# Side-chain replacements in a nanobody designed against a bacterial sigma factor

The target was a bacterial RNA polymerase sigma factor, or a portion of one. Sigma factors direct the polymerase to promoters.

Target sequence: MGLDVEALYRKYGDMVLGRCRTLLRNEADAQETCQEIFLRVHRYRGRFRHEASPSTYLFRVTTTTCLNKIRSRKRRREDLQDEPMPVPVEDSVLANHEIRDLVSRVLAEADEKTQACVIYHYVDGMTHQEVGDLMGLSAAAIRKRIGTFRRKLAKDPPAWLDRPDL

Starting nanobody: QVQLVEYGGGSVQAGGYLRLSCVASGSIDAFRSVGWYRQAPGKERELVASISIGGSTKYADSVKGRFTISRDNAKNTVYLQMNSLKPEDTAVYYCAARDFGGSGETYWGQGTQVTVSS

Residues are numbered sequentially along each chain, without an antibody numbering scheme. The site spanned several helices and neighboring loops of the target. It combined hydrophobic side chains, including Tyr12, Met15 and Phe59, with an acidic stretch containing Asp124, Glu130 and Asp133. The starting nanobody met it with all three complementarity-determining regions (CDRs).

Every structure and outcome described here was computed, and no affinity was measured. Each trial was built from and compared with the baseline, the best design up to that point.

## Trial 1: S52A

Ser52, in the binder's CDR2, only grazed target Asp133. Its replacement by alanine was favored by the calculation, and S52A entered the baseline.

Ala52 packed against target Glu130. Elsewhere, binder Arg32 gained a hydrogen bond to the backbone of target Asp124 and binder Phe100 reached target Met15, although several backbone hydrogen bonds were lost. Removing a hydroxyl with no steady partner across the interface may have let the loops settle more comfortably.

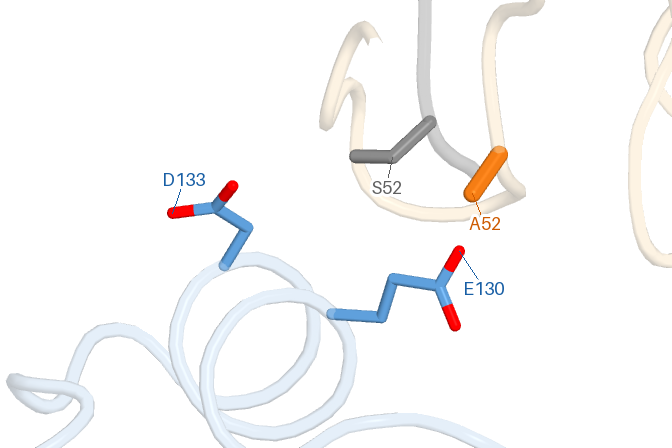
S52A beside target Glu130 and Asp133, with the old side chain in gray, the new one in orange and target residues in blue. The close-ups each come from a single predicted structure, whose polar contacts are dashed; a bond that most other predictions lack is treated as absent in the text.

## Trial 2: F100Q

Phe100 of CDR3 lay against target Met15 and Phe59. With glutamine in its place, the modelled interface deteriorated sharply.

Gln100 touched the same residues, but the nanobody shifted, and its Arg32 lost both a salt bridge to target Glu130 and a hydrogen bond to the backbone of Gly125. A flexible, polar amide was probably a poor substitute for an aromatic ring on this hydrophobic patch.

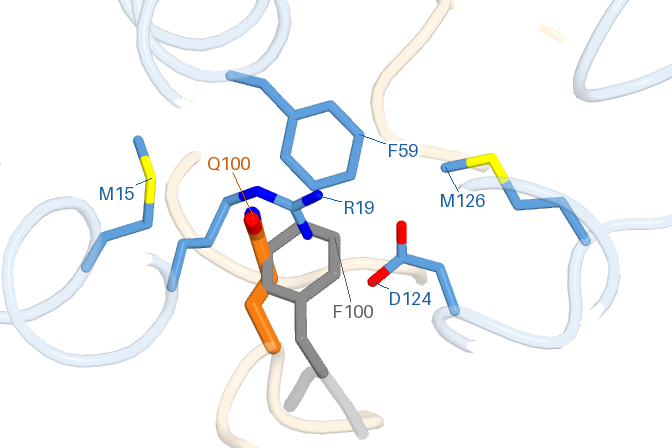
F100Q with target Met15, Arg19, Phe59, Asp124 and Met126.

## Trial 3: S103D

Ser103 of CDR3 made glancing contact with target Ser92 and Val93. Aspartate here was computed to be unfavorable, so serine was retained.

Asp103 found no lasting partner. The contacts did not explain the result, though an unpaired negative charge near an acidic site may have carried a cost.

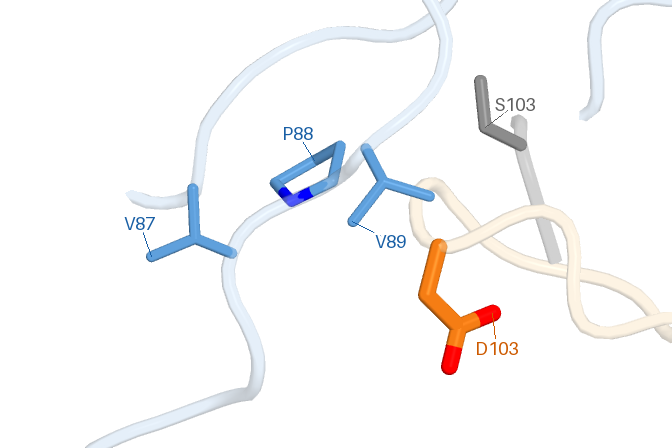
S103D near target Val87, Pro88 and Val89, with the earlier binder superposed on the new pose.

## Trial 4: S27Q, D29E and S103L

In CDR1, Ser27 touched target Lys11 and hydrogen-bonded to its backbone, while Asp29 hydrogen-bonded to target Tyr12 and Ser55. Both were lengthened, and Ser103 of CDR3, lightly touching target Ser92 and Val93, became leucine. The calculation strongly disfavored the combination.

The nanobody could not be placed reliably, so no new contacts could be assigned. Glutamate's extra methylene might have spoiled the hydrogen bonds made by Asp29, but no single replacement could be blamed.

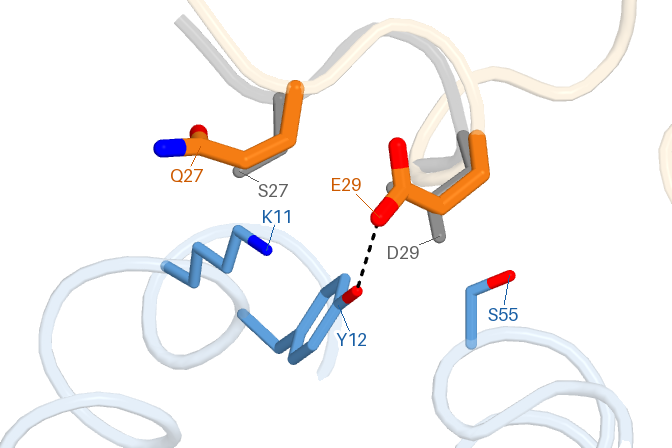
D29E and S27Q with target Lys11, Tyr12 and Ser55.

## Trial 5: D29F, I53T and G102V

This trial changed every CDR. Asp29 had bonded to target Tyr12 and Ser55, Ile53 had rested on target Phe59, and Gly102 had brushed target Val93 and the segment from Val123 to Gly125. Together the replacements were computed to be highly unfavorable.

No dependable arrangement of the complex emerged. Lost hydrogen bonds in CDR1, reduced hydrophobic surface in CDR2 and a branched side chain crowding CDR3 were all possible causes.

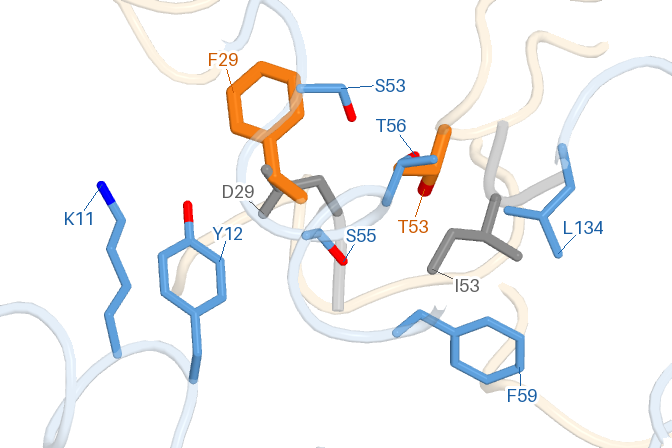
I53T and D29F with target residues including Tyr12, Ser55, Thr56 and Phe59.

## Trial 6: S56I

Ser56 of CDR2 sat against target Glu130 and Asp133 and formed a hydrogen bond with the latter. Isoleucine at this position was strongly disfavored by the calculation.

This replacement alone left the nanobody's position uncertain. An isoleucine side chain cannot donate a hydrogen bond, and its branched hydrocarbon was probably ill suited to the neighboring carboxylates.

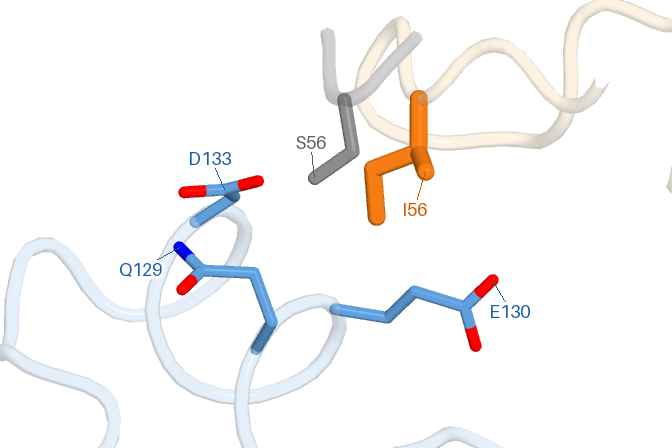
S56I with target Gln129, Glu130 and Asp133.

## Trial 7: I53F, G101R and G104M

Ile53 of CDR2 contacted target Phe59. In CDR3, Gly101 skimmed target Val93, Val123 and Asp124, and Gly104 had no steady contact. When all three were enlarged, the modelled interface improved, and the replacements joined S52A in the baseline.

Phe53 packed against target Met15, Ser55, Thr56, Phe59, Met126 and Leu134. Arg101 lay along target Thr22, Leu94, Ile99 and Val123 and hydrogen-bonded to the Leu94 backbone, while Met104 touched target Glu90. Binder Asp29 and Ser56 each gave up some packing. The larger side chains probably filled unused space, although their contributions could not be separated.

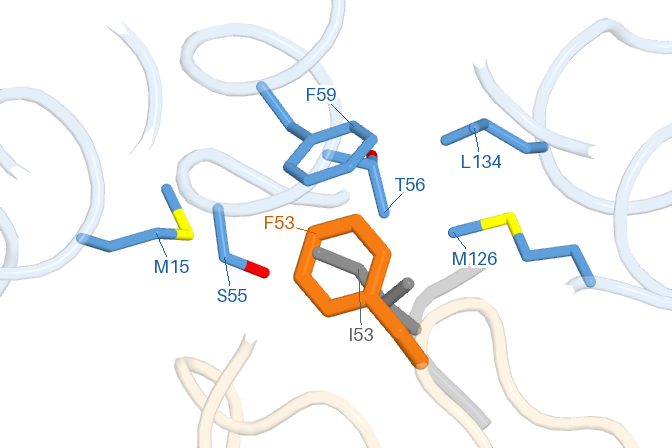
I53F among target Met15, Ser55, Thr56, Phe59, Met126 and Leu134.

## Trial 8: S27A, S56R and G102P

Each residue replaced here made a hydrogen bond in the baseline: Ser27 of CDR1 to the backbone of target Lys11, Ser56 of CDR2 to target Asp133, and Gly102 of CDR3, through its backbone, to target Thr22. The set was computed to be highly favorable and was carried forward.

Ala27 rested against target Lys11 and Tyr12, and Pro102 against target Gly18 and Pro86. Arg56 touched target Gln129 and formed a salt bridge with Asp133. Binder Arg98 also gained a salt bridge, to target Glu90, and binder Phe100 exchanged target Met15 for Met126. Better charge pairing and a CDR3 stiffened by proline were plausible reasons, but the gain belonged to the group.

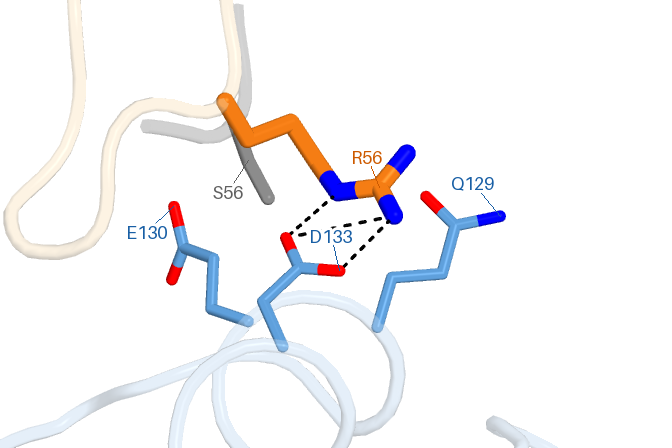
S56R with target Gln129, Glu130 and Asp133.

## Trial 9: F53R

Phe53 of CDR2 was surrounded by target Met15, Ser55, Thr56, Phe59 and Met126. Replacing it with arginine made the modelled interface deteriorate markedly.

Arg53 hydrogen-bonded to target Ser55 and Thr56 but lost the ring's packing. The nanobody moved, and its Arg32 and Ala52 lost contacts as well. The new bonds apparently could not compensate for putting a charge in a largely hydrophobic pocket.

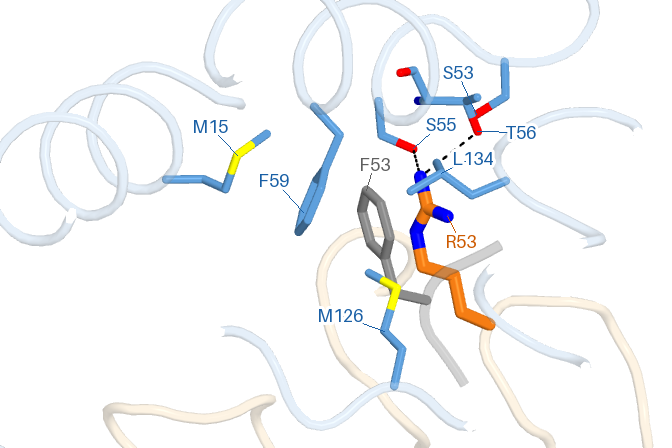
F53R with target residues including Met15, Ser55, Thr56, Phe59 and Met126.

## Trial 10: A27Y, F53M and R101S

Ala27 of CDR1 touched target Lys11 and Tyr12, and Phe53 of CDR2 filled the pocket beside target Phe59. Arg101 of CDR3 packed against target Thr22, Val93, Ile99 and Val123 and bonded to the backbones of Leu94 and Val123. The triple replacement was heavily disfavored by the calculation.

The predicted placement was too uncertain to interpret. Serine presumably lacked arginine's reach, while methionine lacked a flat ring and tyrosine may have crowded CDR1.

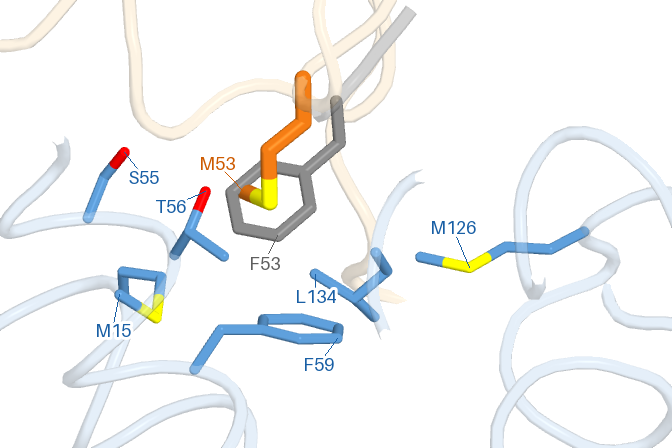
F53M among target Met15, Ser55, Thr56, Phe59, Met126 and Leu134.

## Trial 11: D29I, F53W and F100M

Asp29 of CDR1 bonded to target Tyr12 and, through its backbone, to Ser55. Phe53 of CDR2 and Phe100 of CDR3 both contacted target Phe59 and Met126. Changing the three together was computed to be very unfavorable.

No trustworthy pose was obtained. Isoleucine removed a hydrogen-bonding group, and the other replacements may have disturbed the fit of the two rings. Whether the pocket could accept tryptophan alone remained untested.

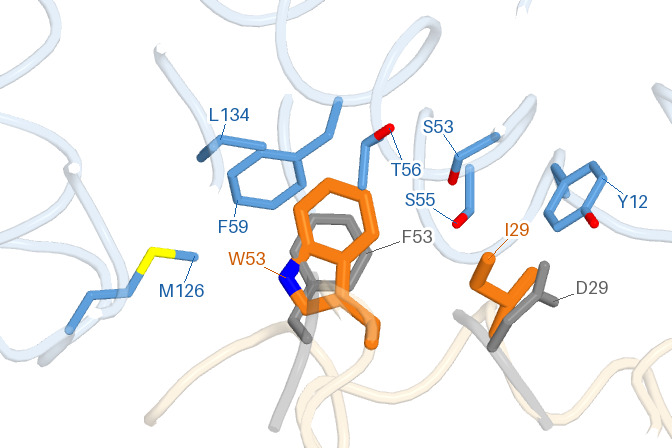
F53W and D29I, superposed on the earlier design's pose, with target residues including Tyr12, Ser55, Phe59 and Met126.

## Trial 12: R101L

Arg101 of CDR3 combined packing against target Thr22, Val93, Ile99 and Val123 with hydrogen bonds to the target backbone. The calculation disfavored leucine in its place.

Leu101 kept contact with target Thr22 and Val123 but lost the rest. Arginine probably suited the position because its long aliphatic stem could lie on nonpolar residues while its guanidinium group reached backbone carbonyls. Leucine could do only part of the first job.

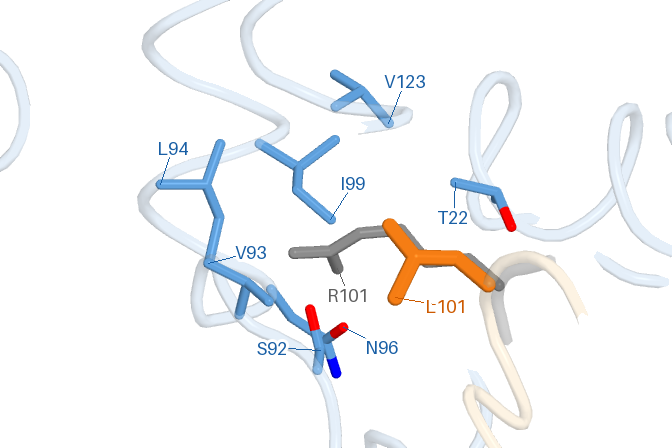
R101L with target residues including Thr22, Val93, Leu94, Ile99 and Val123.

## Trial 13: R32Y, R101F and P102T

Arg32 of CDR1 paired with target Glu130, touched Met126 and bonded to the backbones of Asp124 and Gly125. In CDR3, Arg101 bonded to target Leu94 and Val123, and Pro102 lay against target Gly18 and Pro86. With all three replaced, the modelled interface deteriorated severely.

The complex could no longer be predicted with confidence. Aromatic side chains were unlikely to reproduce the arginines' polar contacts, and losing proline may have loosened the loop.

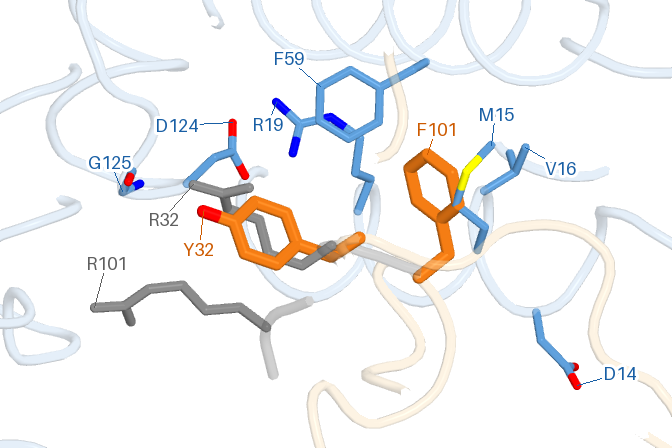
R101F and R32Y, superposed on the earlier design's pose, with target residues including Met15, Phe59, Asp124 and Gly125.

## Trial 14: A30I

Ala30 of CDR1 nestled against target Tyr12 and Met15. Isoleucine was computed to be strongly unfavorable there.

Ile30 touched the same pair, but the nanobody was displaced. Its Arg32 lost contacts with target Asp124 and Met126, and its Ala52 parted from target Glu130, although its Pro102 picked up target Ser92. The bulkier side chain seemed to have levered the binder out of position.

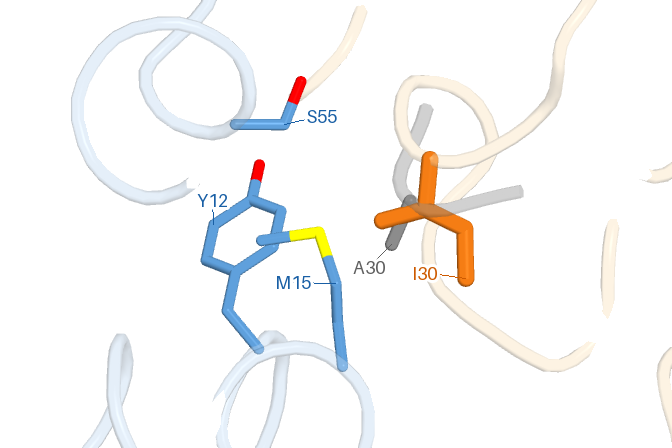
A30I with target Tyr12, Met15 and Ser55.

## Trial 15: R56D, F100I and P102T

Arg56 of CDR2 formed a salt bridge with target Asp133. In CDR3, Phe100 covered target Phe59, Asp124 and Met126, and Pro102 met target Gly18 and Pro86. These replacements were disfavored by a wide margin in the calculation.

No reliable contacts could be read from the model. Repulsion between the new Asp56 and target Asp133 was a likely contributor, but could not be separated from the CDR3 changes.

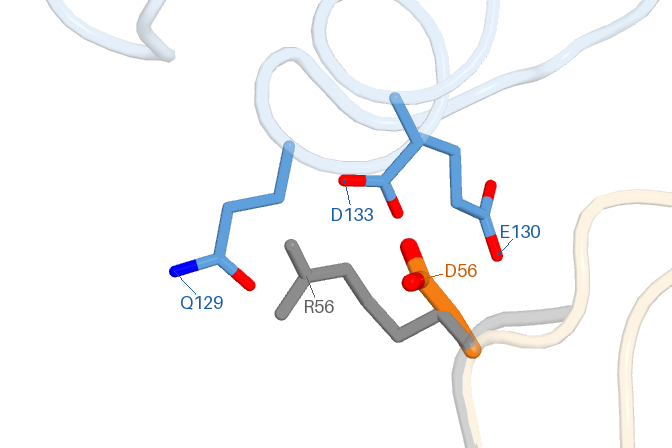
R56D, superposed on the earlier design's pose, with target Gln129, Glu130 and Asp133.

## The final design

The best design was that of trial 8, carrying S27A, S52A, I53F, S56R, G101R, G102P and G104M. The calculation strongly favored it over the starting nanobody, and its interface was predicted with confidence.

Final sequence: QVQLVEYGGGSVQAGGYLRLSCVASGAIDAFRSVGWYRQAPGKERELVASIAFGGRTKYADSVKGRFTISRDNAKNTVYLQMNSLKPEDTAVYYCAARDFRPSMETYWGQGTQVTVSS

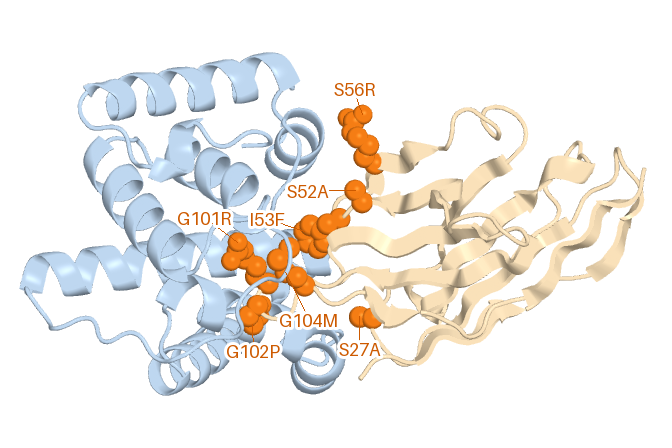
The final complex, with the target in pale blue, the binder in pale orange and side chains that differ from the start as orange spheres.

## What the predictions favored against this target

At the center, the predictions favored phenylalanines at binder positions 53 and 100, covering the hydrophobic patch around target Phe59 and Met126. Around them, binder Arg32, Arg56 and Arg98 paired with target Glu130, Asp133 and Glu90, respectively. Binder position 101 called for a long side chain able both to pack and to donate hydrogen bonds, as arginine did.

Close approaches suited alanine at binder positions 30 and 52. The favored design also had Ala27, a hydrogen-bonding Asp29, Pro102 and Met104, although these positions were only ever changed in combination with others.

The single replacements indicated what to avoid in the binder: a polar or charged substitute for either central ring, added bulk at 30, a branched hydrophobic residue at 56, a shorter nonpolar one at 101, and an acid at 103.